# A nanobody against a bS18 acetyltransferase

The starting design is a nanobody that meets its target, the [ribosomal protein bS18]-alanine N-acetyltransferase from Erysipelotrichales, with all three CDR loops.

Starting nanobody: EVQLVESGGGVVQPGGSLRLSCAASGFTSRFVVEYWYRQAAGIERELIASIYMGGGTDYADSVKGRFTISRDNSENTMYLQMNSLRAEDTGLYYCVKVYPGLAFGDLGDLAIHWGQGTLVTVSS

Target: MLRKMEERDIQAVLEIEELCFTSRWSETMLRYEMSENEFASFYVYEAANEIVGFIDFWITFEECQLAQIAVHPSHRRKGIADLMMQKMESIANQEGCERITLEVRVSNTAARSLYAHYDYMELNIRKGYYSDNGEDALVMCKALGGGNA

This is the structural model for those sequences.
Amino acid sequence: MLRKMEERDIQAVLEIEELCFTSRWSETMLRYEMSENEFASFYVYEAANEIVGFIDFWITFEECQLAQIAVHPSHRRKGIADLMMQKMESIANQEGCERITLEVRVSNTAARSLYAHYDYMELNIRKGYYSDNGEDALVMCKALGGGNA
Amino acid sequence: EVQLVESGGGVVQPGGSLRLSCAASGFTSRFVVEYWYRQAAGIERELIASIYMGGGTDYADSVKGRFTISRDNSENTMYLQMNSLRAEDTGLYYCVKVYPGLAFGDLGDLAIHWGQGTLVTVSS
């Protein structure tokens, strides 16, 4: 069940961050995201009283930007990511966004193919976006019908 | 070819003030957090100030009350106002910008960008 993140969820979210990532969000970053970022929508997916995934996205006027998404490794292949992506799209449409954007490493062909499956299209390249190795980011975008009339 | 360019460093007397700037070129994007770090000779880098996308700020005890971090969002420029400077504030000051990065099912590859630094020297 998807619900807004609460302070009690921080440790569970940090555990998923640690399992999934090497360059990960810190507790301080999460606390500021929850309490200080008025543009953020941070949702957790709860199953059997456990947090097993989360999605964080930013809405500013006509644009929604996916900031982070993760599913606990032991709960993958159950459609949880699909539900979280659908929730973000539903909220972005309700808020009148015209598009959803994200950045992904150009070398990450699996993620690029999966976002293309969700109807995200390649928009442009941000040169040198990832400073660890100088890799470019591919900006992908999904157009929404909410702002066009 | 994203570059962070610090400016505003220089030589100043104790008790003086400086304002450092950090401008990003190459692209604009929403950020997670931006930092100022400093490094004196022979010492590890010290995180001294942070500013989050929502406007929240945090400071190291060594600079609290003397330094102020801020942003001009219209110019995508971060600032560090340094007042009441002391000899121990001498060092190379770096700006850092942290951007989101995504992989499907796994997120975590924050894009962390460092400037090359601007030198601040506090001496008479």
């Amino acid at each position: 069940m998807l619900r807004k993140m609460e302070e009690r969820d921080i440790q569970a979210v940090l555990e998923i961050e640690e399992l999934c990532f090497t360059s990960r969000w810190s507790e301080t970053m999460l606390r500021y995201e929850m309490s200080e970022n008025e543009f953020a929508s941070f949702y957790v997916y709860e199953a059997a009283n456990e947090i097993v995934g989360f999605i964080d996205f930013w809405i500013t006027f006509e644009e929604c930007q996916l900031a982070q998404i993760a599913v606990h490794p032991s709960h993958r292949r159950k459609g949880i990511a699909d539900l979280m992506m659908q929730k973000m799209e539903s909220i972005a449409n309700q808020e009148g966004c015209e598009r959803i954007t994200l950045e992904v490493r150009v070398s990450n062909t699996a993620a690029r193919s999966l976002y293309a499956h969700y109807d995200y299209m390649e928009l442009n390249i941000r040169k040198g976006y990832y400073s660890d190795n100088g890799e470019d980011a591919l900006v992908m975008c999904k157009a929404l019908g909410g702002g066009n009339a | 070819e994203v570059q962070l360019v610090e400016s505003g460093g220089g030589v100043v007397q104790p008790g003086g003030s400086l304002r450092l700037s950090c401008a990003a070129s190459g692209f604009t994007s929403r950020f997670v957090v931006e930092y100022w770090y400093r490094q004196a000779a022979g010492i590890e880098r010290e995180l001294i100030a942070s500013i989050y996308m929502g406007g929240g700020t945090d400071y190291a005890d060594s600079v609290k009350g003397r330094f102020t971090i801020s942003r001009d969002n219209s110019e995508n420029t971060m600032y560090l106002q340094m007042n009441s400077l002391r000899a121990e504030d001498t060092g190379l000051y770096y700006c850092v910008k942290v951007y989101p990065g995504l992989a499907f099912g796994d997120l975590g590859d924050l894009a962390i960008h460092w400037g090359q630094g601007t030198l601040v020297t506090v001496s008479s």

CDR1 lies against the target's W58, T60 and R126, while CDR2 covers its M29, Y32 and F39. CDR3 reaches furthest, touching target loops around S23 and Y129, a strand at A67 and a helix at L114. Numbering is sequential along each chain and follows no antibody scheme. Every structure here is predicted, and every outcome is inferred from those predictions rather than measured.

## CDR1 and the start of CDR3

What does S29Q do in CDR1?

Result: The ranking is essentially unchanged, so S29 stays. Serine only grazes the target's Q65, E103, R126 and Y129, and the longer glutamine finds no steady partner. Elsewhere, contacts are traded: binder F104 gains a backbone hydrogen bond to target Y115, for example, while binder L102 loses one to target E103.

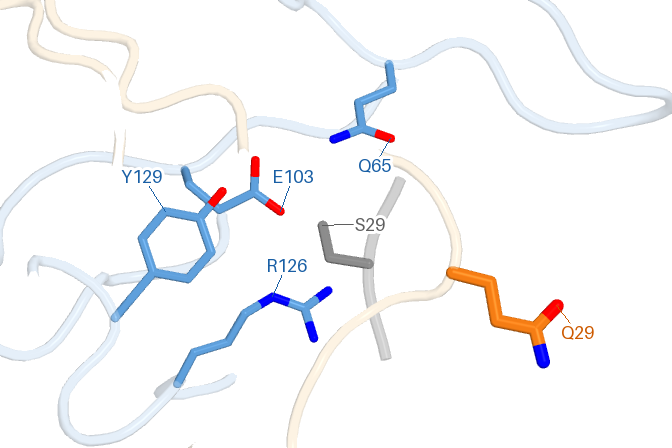
S29Q, with the old side chain in gray, the new one in orange and target residues Q65, E103, R126 and Y129 in blue. Throughout, dashed lines are the polar contacts of just the one model drawn; the discussion ignores those that don't recur across predictions.

How does P100L in CDR3 fare?

Result: It ranks lower and is dropped. Proline rests against the target's W58 and A67, with a backbone hydrogen bond to Y129. With leucine, the nanobody cannot be placed reliably. The compact ring may both fit this surface and hold the loop in shape.

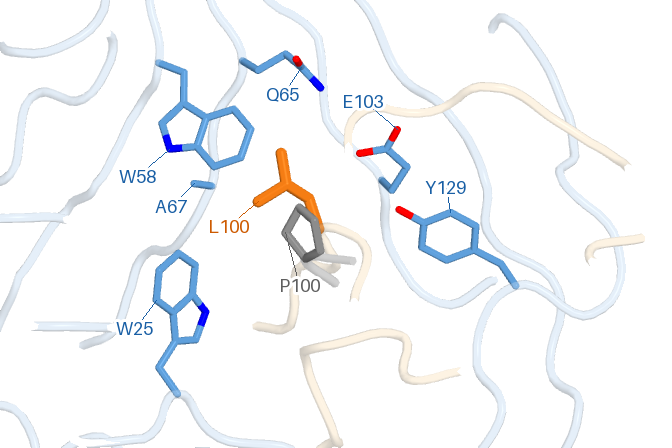
P100L among target residues W58, A67 and Y129.

What happens with G101Y and L107I together?

Result: The pair is expected to hurt, and neither is kept. Binder G101 lightly touches target E103 and Y130, and binder L107 brushes target F21. The variant has no dependable pose, and this comparison alone cannot separate the two replacements.

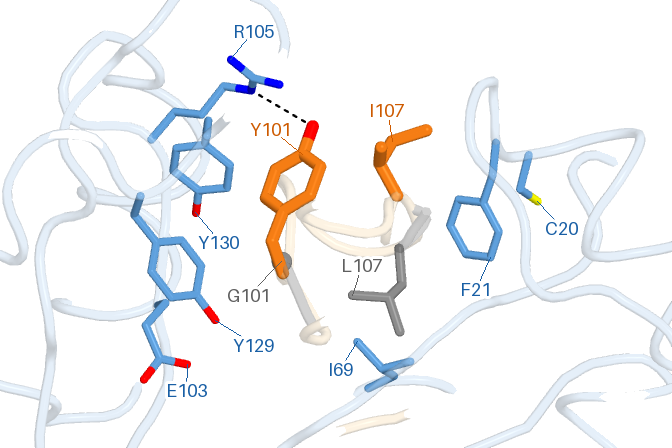
G101Y and L107I, with target residues including F21, E103 and Y130.

And G101Y on its own?

Result: This variant also ranks below the starting design. Tyrosine alone is enough to leave the pose uncertain, which suggests there is little room for a ring where glycine passes the target's E103 and Y130. The effect of L107I alone remains unknown.

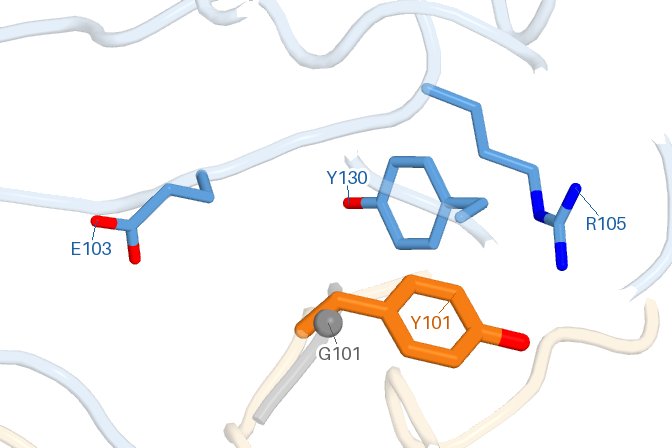
G101Y beside target residues E103, R105 and Y130.

Back in CDR1, what comes of F31T?

Result: It ranks higher and becomes the best design so far. Both side chains make only glancing contact with target W58. Next door, binder R30 gains a salt bridge to target E63, although binder L102 loses its backbone hydrogen bond to target E103. The smaller residue may act indirectly, letting CDR1 settle more favorably.

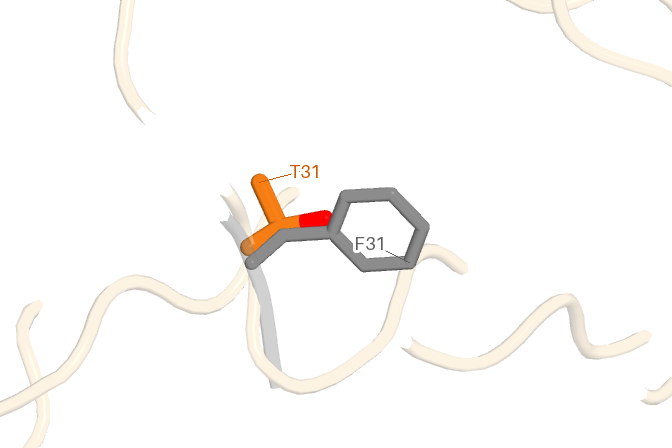
F31T, with no target residue near enough to be drawn.

## The middle of CDR3

With T31 in place, how does L102E compare?

Result: Glutamate is expected to hurt, so leucine stays. The binder's leucine lies against target L66, Q68 and L102. Glutamate instead meets target V104 and Y130, forms a salt bridge with R105 and hydrogen-bonds to N108, while binder P100 loses contact with target A67. The new polar bonds apparently do not repay the lost hydrophobic packing.

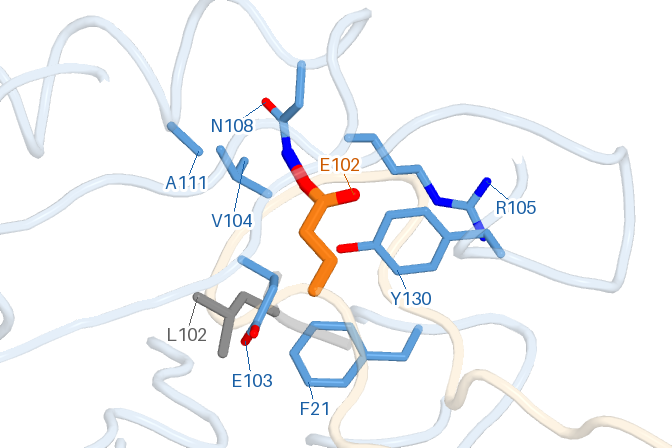
L102E with target residues V104, R105, N108 and Y130.

What about A103W, one position along?

Result: The variant ranks lower and is set aside. Alanine touches target F21, and tryptophan extends that contact to I69 and A70. The added contacts do not explain the decline, though such a large ring may be awkward to accommodate.

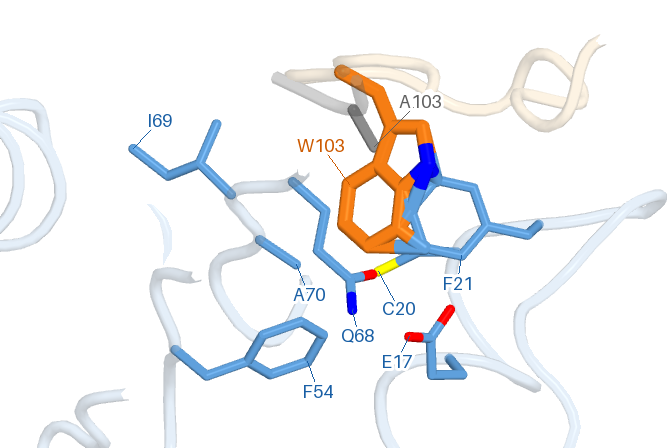
A103W near target residues F21, I69 and A70.

How do two arginines, T31R and D109R, affect the design?

Result: Together they rank far lower, and both are discarded. Binder T31 only skims target W58, whereas binder D109 hydrogen-bonds to the backbone of target T22 and S23 and forms a salt bridge with R105. No reliable pose emerges for the variant. A positive charge near target R105 could be unfavorable, but so could renewed bulk at binder position 31.

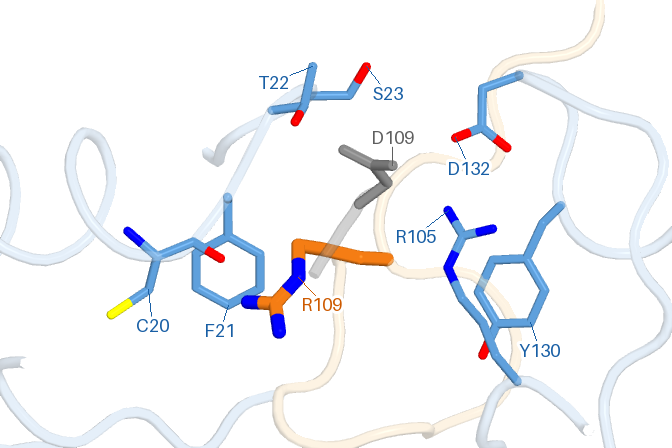
D109R, laid onto the earlier design's pose, with target residues T22, S23, R105 and D132.

What does D109G do at the same site?

Result: It is expected to help, and joins T31 in the best design so far. Glycine gives up the salt bridge to target R105 and only brushes F21 and S23, but it also removes a negative charge close to target D132. Binder F104 and L110 gain backbone hydrogen bonds to target N108 and S23, respectively. Less repulsion, a more flexible backbone or both may account for the gain.

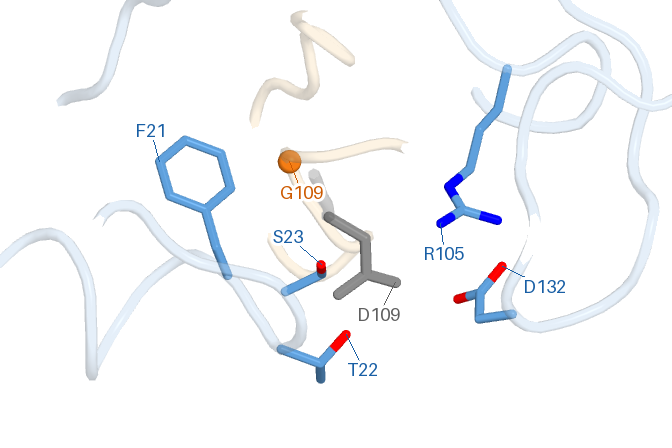
D109G with target residues F21, T22, S23, R105 and D132.

From there, where does G109N rank?

Result: It comes out about level, and G109 is retained. Asparagine hydrogen-bonds to target T22, D132 and the backbone of S23, with no evident net benefit over glycine's light touch. Since a neutral residue of aspartate's size matches glycine, charge seems the likelier drawback of aspartate.

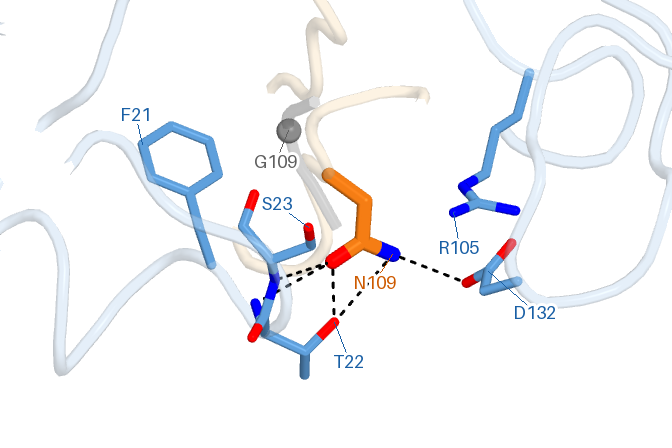
G109N beside target residues T22, S23 and D132.

## CDR2 and the length of CDR3

What follows from combining G54D and P100N?

Result: A much lower ranking, so neither is adopted. In CDR2, G54 sits at the fringe of target E36, N37 and F39, while binder P100 contacts target W58, A67 and Y129. The variant's placement is uncertain. Aspartate might repel target E36, and losing proline echoes P100L, but neither cause is isolated.

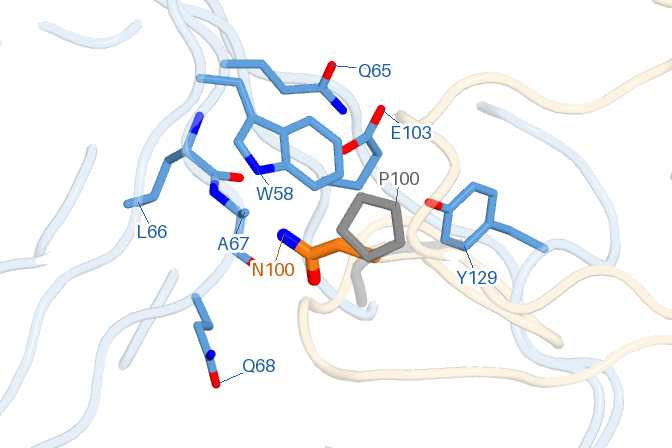
P100N, laid onto the earlier design's pose, with target residues W58, A67 and Y129.

How does the design respond to L102M with A111P?

Result: It ranks higher, and both replacements enter the best design so far. Leucine lies along target L66, A67, Q68 and L102; methionine instead meets target F21 and pairs its backbone with A67 and I69. Binder G101 and F104 join this pairing, much as one strand lines up beside another. Binder P111 keeps alanine's contacts with target Y129 and Y130 and may stiffen the loop. Some contacts go, including binder A103's packing against target F21. The backbone pairing plausibly explains the gain, but the credit cannot be divided between the replacements.

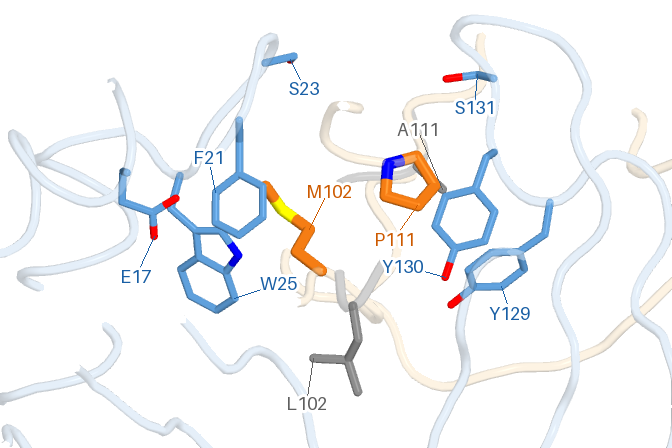
L102M and A111P with target residues including F21, Y129 and Y130.

What is the effect of G56M and G101M?

Result: These methionines are expected to hurt, so both glycines remain. Binder position 56 exchanges a backbone hydrogen bond to target Y32 for packing against Y32 and E36. Binder M101 keeps the backbone pairing with target A67 and touches L66 and E103, but loses the hydrogen bond to Y130. Either lost bond could matter, and the outcome is consistent with G101Y.

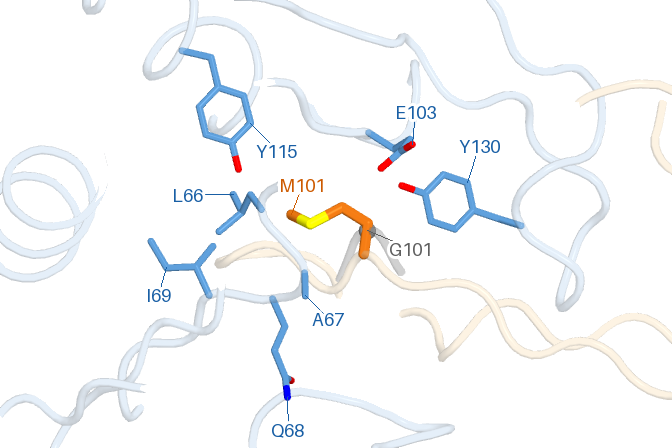
G101M among target residues L66, A67, E103 and Y130.

Where do Y99R and A103Y leave the design?

Result: It ranks far lower, and the pair is rejected. Beforehand, binder Y99 leans on target Y129, and binder A103 just reaches target F21, I69, N108, A111 and Y115. Afterward, there is no trustworthy pose to inspect. Lost aromatic packing could contribute, as could added bulk like that of A103W.

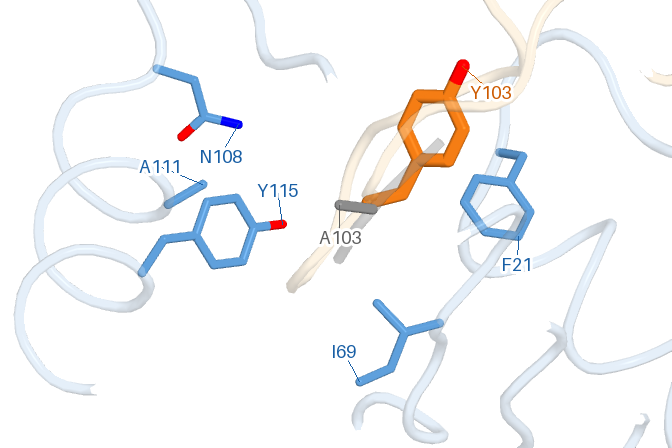
A103Y with target residues F21, I69, N108, A111 and Y115.

What does L107G change?

Result: The ranking holds about steady, and L107 stays. Leucine hydrogen-bonds to target T22 through its backbone, whereas glycine merely grazes C20 and T22. Binder L110 gains a backbone hydrogen bond to target S23 but loses packing against S23 and R24. The side chain at binder position 107 appears to contribute little overall.

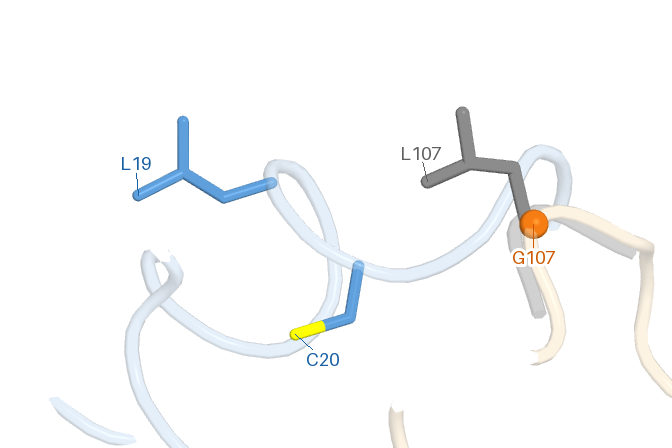
L107G near target residues L19 and C20.

## The whole interface

The best design overall carries F31T, L102M, D109G and A111P. It ranks far higher than the start, and its interface is predicted with confidence.

Final nanobody: EVQLVESGGGVVQPGGSLRLSCAASGFTSRTVVEYWYRQAAGIERELIASIYMGGGTDYADSVKGRFTISRDNSENTMYLQMNSLRAEDTGLYYCVKVYPGMAFGDLGGLPIHWGQGTLVTVSS

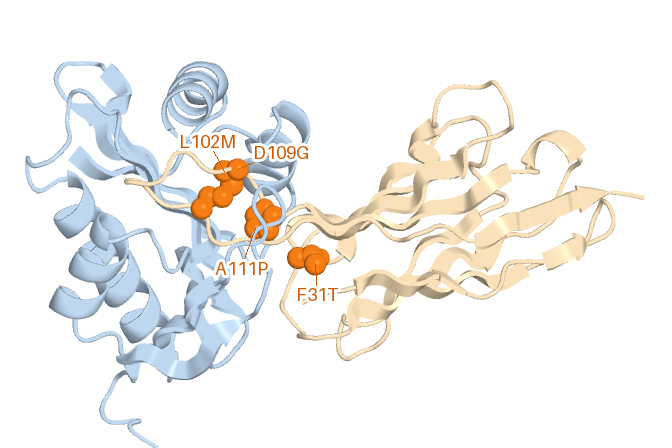
The final complex, with the target in pale blue, the binder in pale orange and side chains that differ from the start as orange spheres.

The predictions favor a binder whose CDR3 backbone, at G101, M102 and F104, pairs with the target strand at A67 and I69. Hydrophobic side chains surround this pairing: binder P100 on target W58, M102 on target F21, F104 against target A81 and L114, and L110 on target W25 and M29. The rings of binder Y99 and P111 meet target Y129. Outside CDR3, the positive R30 pairs with target E63, while binder Y52 and M53 cover target Y32 and F39.

On the binder, the predictions also favor threonine at 31, glycine at 101, alanine at 103 and a neutral glycine or asparagine at 109. They argue against replacing P100, adding bulk at 101 or 103, and placing a negative charge at 102 or 109, even where it makes a salt bridge.